User: I have a minibinder design against a DUF2019 domain-containing protein from Hyphomicrobiales. How does it sit on the target?

Target: MRSRASLIELDSTDALVEEFEKICLDQYECLLDRKIARYNRLVDKIIIILDELKLRSERQRLLPLLSHKNRQVRYQAAMATLLVAPARAKEALERLSKSHEFPQAADASIALDKLADGSFVPS

Starting binder: MTKEQEKYVKYVEKMVKKGVKIARAAGFSDEEVREEGSFFAQRLFFSSPNEDLFTEDEIDKLVKEIMDKVLKQ

Folding the sequences together gives this model.
């Protein structure tokens, strides 16, 4: 696993947002190709970026991605912004959950259920 | 199986059941639901920090058992 320093060192917030988008697009391709191991390694990279954006108090910079054309980008941006913009993030998850676009429809619906029953607490 | 392994299998089964309900509501055939549910279960079993709880052969068997159980309901 790449170190946190090597992924975010010297990067502007704009660069972190662009890398987040790129990683989500890579995840989308992993879902199409059924590449589970790579998909999960990309989750680790997303966490590193999200932790840095949290430290900078700039998670809200991901909000424009809630309207991204790619459904995996929308899903990950919604999950990432639940604390900074709960209403907008939940609305994005609700739209995904009502779509027929899998696996994001199922992922979003399950996330909403876990939010409602308290088994998932956004960080 | 250990207690930790049993707990995680039950968790995966619960999440698969939710995903199956959503896919059926979207009009997926039983075969499509089995394919999507199996893939979802595999993602959960191979995800950190639980990826070391089971071997690949064990996961293959568990996914089939979970899907058989969930789709019978």
């Amino acid at each position: 696993m790449r170190s946190r320093a090597s992924l975010i060192e010297l990067d502007s917030t704009d660069a972190l947002v662009e890398e987040f988008e790129k990683i989500c697009l890579d995840q989308y391709e992993c879902l199409l190709d059924r590449k589970i191991a790579r998909y999960n390694r990309l989750v680790d990279k997303i966490i590193i970026i999200l932790d840095e954006l949290k430290l900078r108090s700039e998670r809200q910079r991901l909000l424009p991605l809630l309207s991204h054309k790619n459904r995996q980008v929308r899903y990950q941006a919604a999950m990432a912004t639940l604390l900074v913009a709960p209403a907008r993030a939940k609305e994005a998850l609700e739209r995904l959950s009502k779509s027929h676009e899998f696996p994001q429809a199922a992922d979003a619906s399950i996330a909403l259920d876990k939010l409602a029953d308290g088994s998932f607490v956004p960080s | 199986m250990t207690k930790e392994q049993e707990k995680y299998v039950k968790y995966v089964e619960k999440m698969v059941k939710k995903g199956v309900k959503i896919a059926r509501a979207a009009g997926f055939s039983d075969e499509e639901v089995r394919e999507e549910g199996s893939f979802f279960a595999q993602r959960l079993f191979f995800s950190s920090p639980n990826e070391d709880l089971f071997t690949e052969d064990e996961i293959d068997k568990l996914v089939k058992e979970i899907m058989d159980k969930v789709l019978k309901q």

Advisor: It lies against the target with its first two helices. On helix 1, binder I22 and A23, joined by F28 from the following loop, surround target F102, while binder K18 forms a salt bridge with target D113. On helix 2, binder F39 and R43 cover target L31 and I36. Binder R43 also pairs with target D107, and binder E35 and E36 with target R34. All structures and binding outcomes here are computed, with no experiment behind them.

User: Call the best design so far the parent. What happens in the first trial, with replacements E36D and R43H?

Advisor: Binder E36 pairs with target R34, and binder R43 pairs with target D107 while lying against L31, I36 and P103. The variant is predicted to bind far worse, so the parent stays. No reliable bound arrangement emerges. Both side chains become shorter and histidine is mostly uncharged, so weakened salt bridges are plausible, though neither replacement can be singled out.

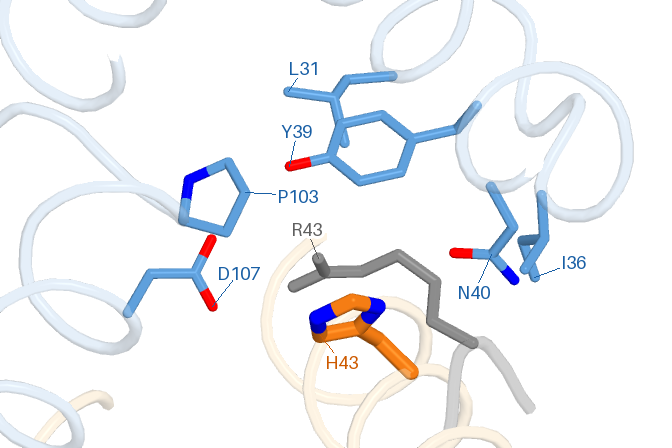
Binder R43H is shown with the old side chain gray, the new one orange, and target residues including L31, I36 and D107 blue. In every panel, a dashed line is a polar contact in that particular model; the discussion ignores those that don't recur across predictions.

User: What about I22M?

Advisor: Binder I22, on helix 1, touches target F102, A106 and S109. With methionine the design is predicted to bind better and becomes the parent. M22 keeps those neighbours and adds target A105, while binder K18 gains a hydrogen bond to target S109, and binder R43 one to target Y39. A longer, unbranched side chain probably fits this largely nonpolar patch more closely.

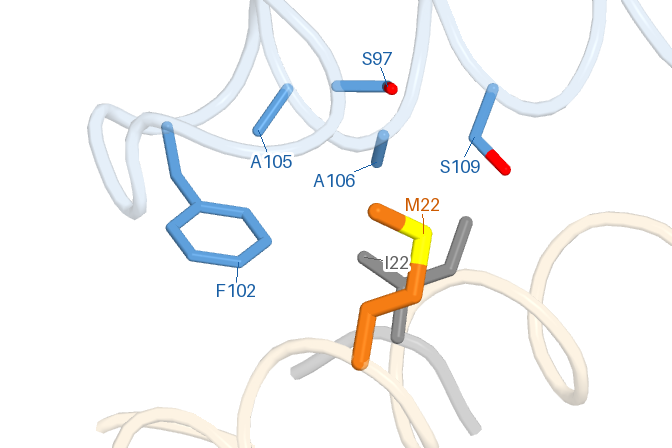
Binder I22M appears with target S97, F102, A105, A106 and S109.

User: And A23L with F46M?

Advisor: Binder A23 touches target F102. Binder F46, on helix 2, rests on target I36 and has a backbone hydrogen bond with target N40. The pair is predicted to bind better, and both are carried forward. The new residues keep the same partners. Binder F40 gains contact with target A106, while binder R43 loses target Y39. A snugger hydrophobic fit may be responsible, but the credit cannot be divided.

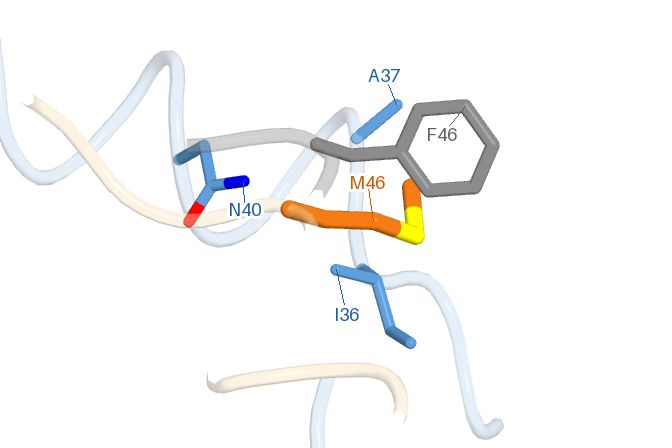
Binder F46M is drawn beside target I36, A37 and N40.

User: What do E35D and Q42K do?

Advisor: On helix 2, binder E35 forms a salt bridge with target R34, and binder Q42 only grazes target I36. Predicted binding is about the same, so the parent stands. D35 hardly reaches target R34, whereas K42 settles against target I36. A loss and a gain may cancel, or neither may matter much.

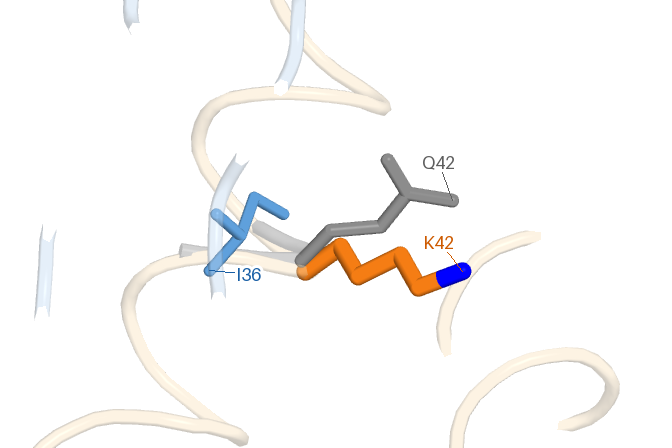
Binder Q42K is shown next to target I36.

User: How about Y11L, M15L, F40P and S47T together?

Advisor: Binder M15 and F40 both contact target I110, with F40 also on target A106. Binder Y11 now just brushes target I110 and K114, as binder S47 does target N40. This set is predicted to bind far worse and is dropped. It has no dependable placement on the target. Proline lacks the backbone hydrogen that a helix needs, so distortion of helix 2 is a likely cause, though the other replacements may contribute.

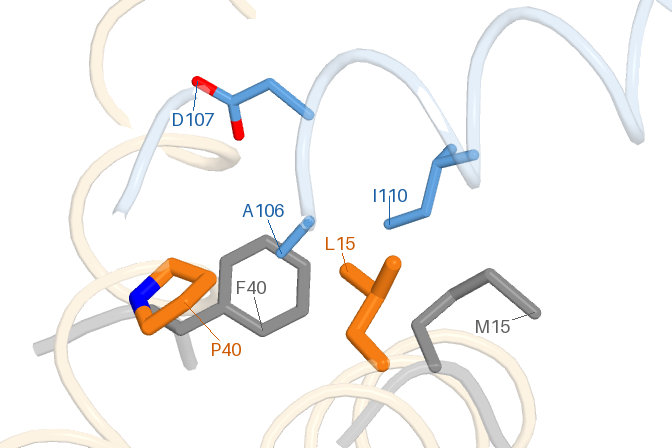
Binder F40P and M15L are overlaid on the parent's pose, near target A106, D107 and I110.

User: What if E35D comes with E36K?

Advisor: Both binder glutamates form salt bridges with target R34. The result is predicted to bind worse, and the parent is kept. D35 holds its bridge, but K36 lies against target F102, which loses contact with binder M22 and F28. Since E35D is tolerated alongside Q42K, the charge reversal is the likelier cause, removing an attraction and perhaps disturbing the hydrophobic cluster.

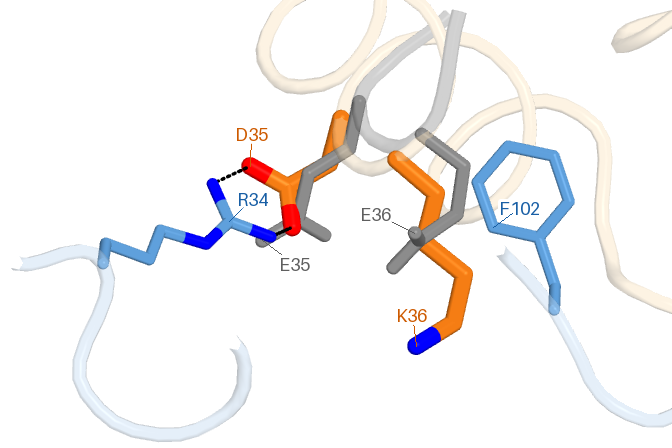
Binder E36K and E35D appear with target R34 and F102.

User: How does a trial of A26K and S47E go?

Advisor: Binder A26, on helix 1, sits against target H100, and binder S47, in a loop, skims target N40. This variant is predicted to bind far worse and is set aside. K26 still touches target H100, and E47 has no lasting partner. These small contact changes do not explain so large a drop.

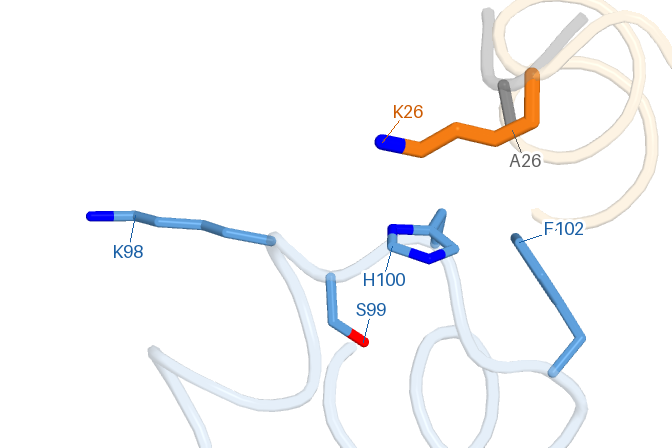
Binder A26K is drawn with target K98, S99, H100 and F102.

User: What about V33T, Q42K, L44R and S47N?

Advisor: Binder V33 and L44, on helix 2, make no persistent contact, while binder Q42 and S47 lightly touch target I36 and N40, respectively. The combination is predicted to bind better, and all four replacements enter the parent. R44 forms a salt bridge with target D107, K42 leans on target I36, and binder A26 now meets target F102 too. T33 and N47 have no stable partners. The new bridge is the most plausible source of the gain, given that Q42K with E35D changes little, but it is not tested alone.

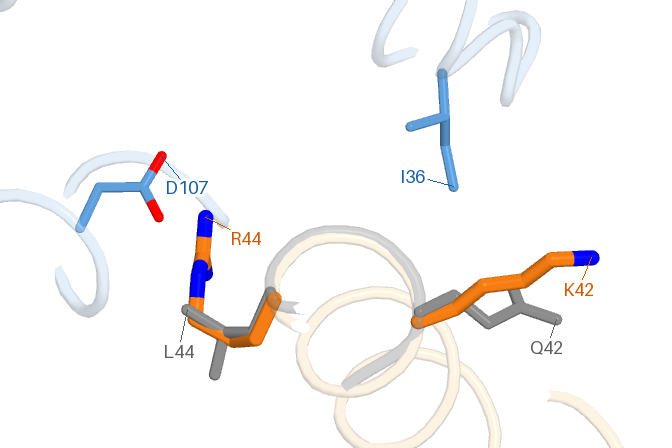
Binder Q42K and L44R are shown with target I36 and D107.

User: What does K64E do?

Advisor: Binder K64, on helix 3, has no regular contact with the target. Predicted binding is essentially unchanged, and the parent stays. E64 finds no partner either, which probably explains why reversing the charge matters so little here.

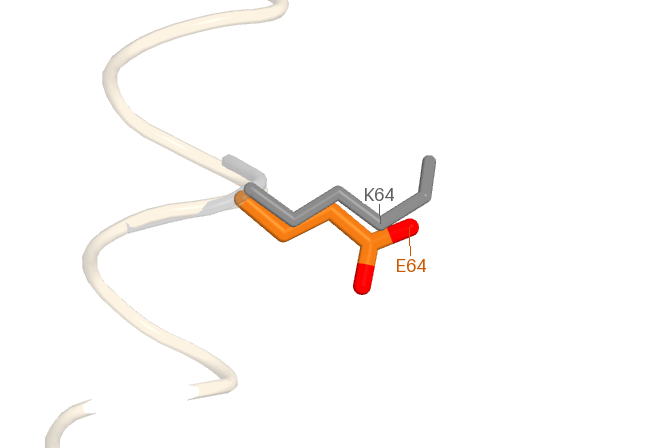
Binder K64E is shown, with no target residue near enough to draw.

User: And K21R?

Advisor: Binder K21 is on helix 1 but does not steadily engage the target. The variant is expected to bind about as well, and is not adopted. Arginine keeps the positive charge and gains no lasting contact, so the interface presumably sees little difference.

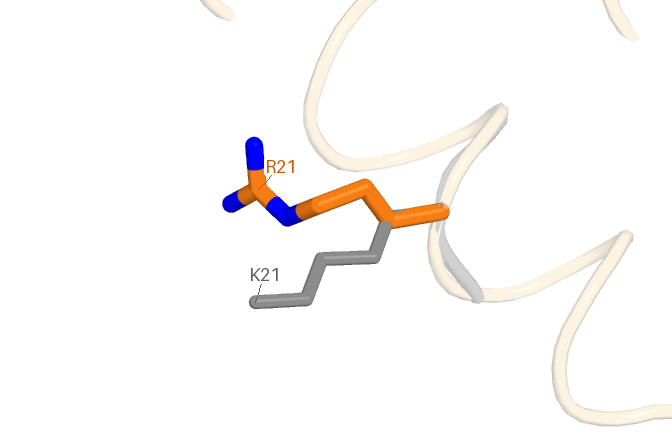
Binder K21R appears without any target residue in drawing range.

User: What happens with E35D and K72A?

Advisor: In this parent, neither binder E35 nor K72, on helix 3, holds on to the target. Predicted binding stays level, so neither replacement is kept. D35 only grazes target R34, and A72 remains free of steady contact. Position 35 seems to contribute little, despite its salt bridge in the starting design.

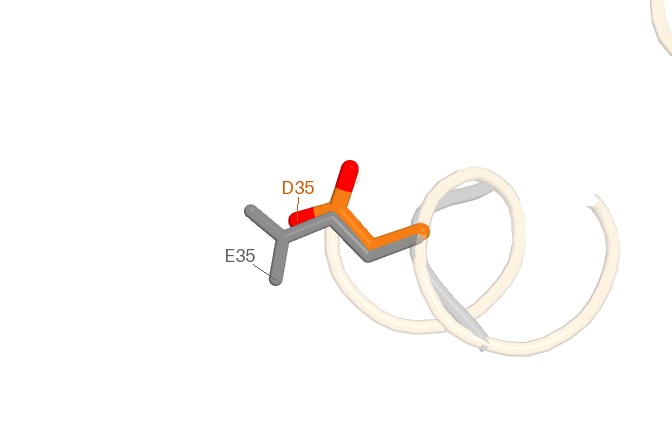
Binder E35D is shown, with no target residue close enough to include.

User: How about R43Y alone?

Advisor: Binder R43 lies across target L31 and I36 and pairs with target D107. Tyrosine is predicted to bind worse, so arginine stays. Y43 touches target L31, Y39, P103 and D107, with hydrogen bonds to Y39 and D107. It gives up the salt bridge and target I36, however, and its new contacts apparently cannot compensate.

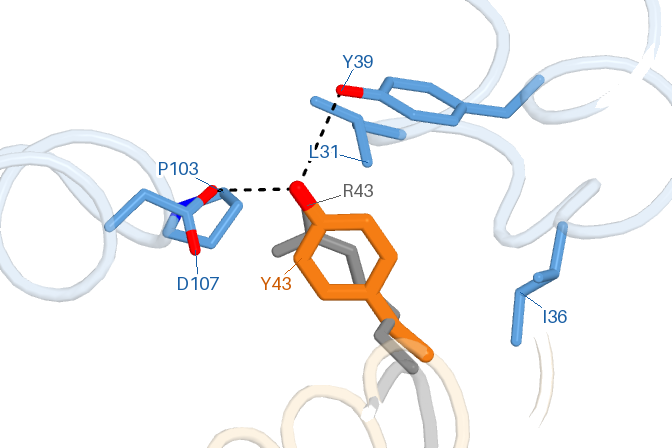
Binder R43Y is drawn among target L31, I36, Y39, P103 and D107.

User: What if M22I, K42Q, R44L and N47S restore those starting residues?

Advisor: Binder M22 now spans target S97, F102, A105, A106 and S109. Binder K42 touches target I36, binder R44 pairs with target D107, and binder N47 has no firm contact. The reverted design is predicted to bind far worse and is discarded. I22 reaches only target A105 and A106, L44 loses the bridge, and binder A26 and F28 come off target F102. Q42 still meets target I36, and S47 brushes target N40. This points to positions 22 and 44, without separating their effects.

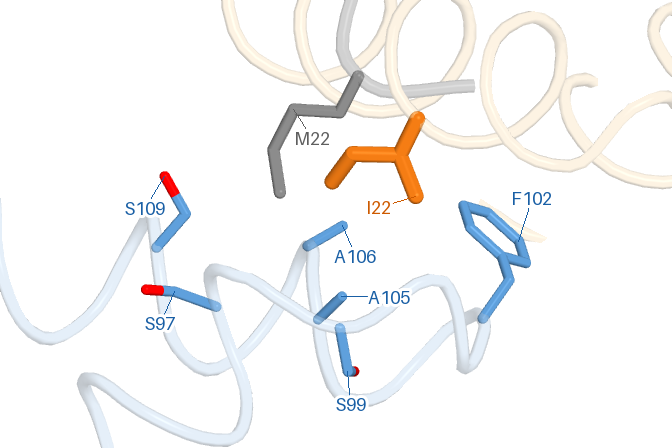
Binder M22I appears with target residues including S97, F102, A105, A106 and S109.

User: What about F28Y?

Advisor: Binder F28, in the loop after helix 1, rests against target F102. The two versions are predicted to bind comparably, and the parent keeps phenylalanine. Y28 makes the same contact, suggesting that the ring does the work and the hydroxyl adds little.

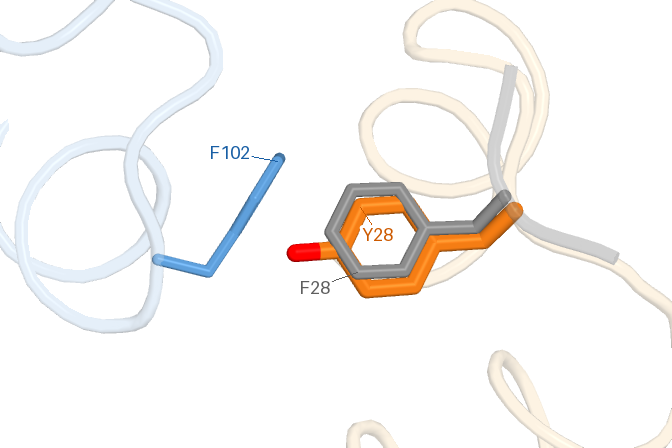
Binder F28Y is shown beside target F102.

User: How do A26I, E36P, K42R and R43E fare?

Advisor: Binder A26 touches target H100 and F102, and binder K42 touches target I36. Binder E36 and R43 pair with target R34 and D107, respectively, with R43 also covering target L31 and I36. The variant is predicted to bind far worse, leaving the parent in place. Its position on the target is too uncertain to read contacts from. Glutamate may repel target D107, and proline may bend helix 2 as well as removing a bridge, but the individual effects are unresolved.

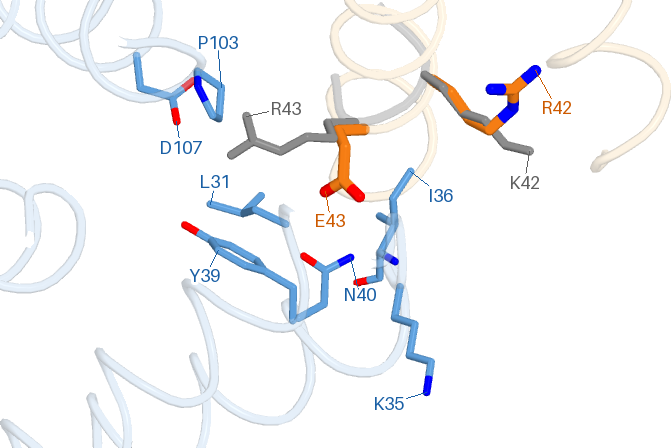
Binder R43E and K42R are overlaid on the parent's pose, with target residues including L31, I36 and D107.

User: And M46E?

Advisor: Binder M46 lies on target I36 and has a backbone hydrogen bond with target N40. With glutamate, the design is predicted to bind far worse, so methionine is retained. E46 still touches target I36, but the hydrogen bond disappears. Binder F40 also leaves target A106, while binder N47 comes against target N40. Phenylalanine and methionine are both accommodated here, so the likely problem is placing a charge against a nonpolar surface.

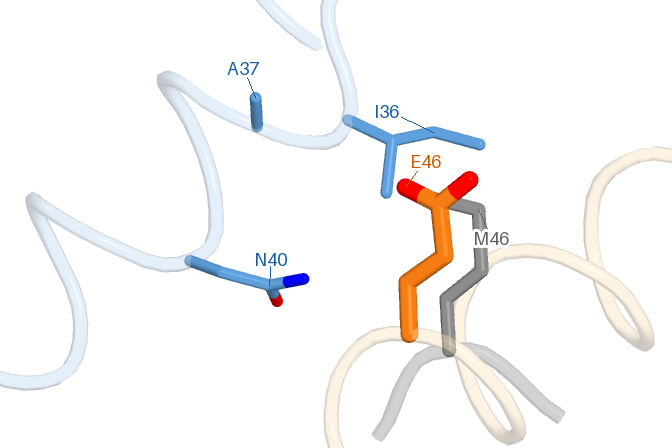
Binder M46E is drawn with target I36, A37 and N40.

User: Which design is best overall?

Advisor: It is the one from the eighth trial, carrying I22M, A23L, V33T, Q42K, L44R, F46M and S47N. It is predicted to bind far better than the start, and its interface is modelled with confidence.

Final binder: MTKEQEKYVKYVEKMVKKGVKMLRAAGFSDEETREEGSFFAKRRFMNSPNEDLFTEDEIDKLVKEIMDKVLKQ

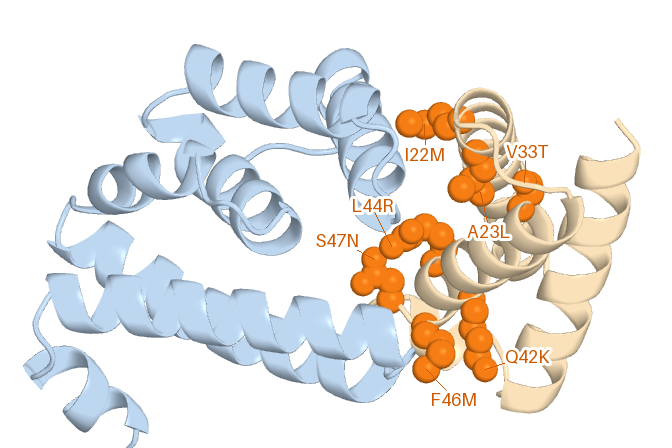
The whole final complex shows the target in pale blue and the binder in pale orange, with side chains that differ from the start as orange spheres.

User: What does this target want from a binder?

Advisor: The predictions favor nonpolar cover over two patches. Around target F102 and A106, that means a flexible methionine at binder position 22, supported by L23, a small A26, an aromatic ring at 28 and F40, with binder M15 on nearby target I110. Around target L31 and I36, it means binder F39, the long carbon stems of K42 and R43, and a hydrophobic residue at 46.

They also favor complementary charges beside those patches: binder K18 for target D113, binder E36 for target R34, and arginines at binder 43 and 44 for target D107. The replacements tried at binder 21, 35, 64 and 72 appear to offer little.

The clearest things to avoid are glutamate at binder 46 and trading arginine for tyrosine at 43. Less certainly, because they come with other replacements, the predictions also disfavor proline within helix 2, histidine or glutamate at 43, lysine at 36, and A26K combined with S47E.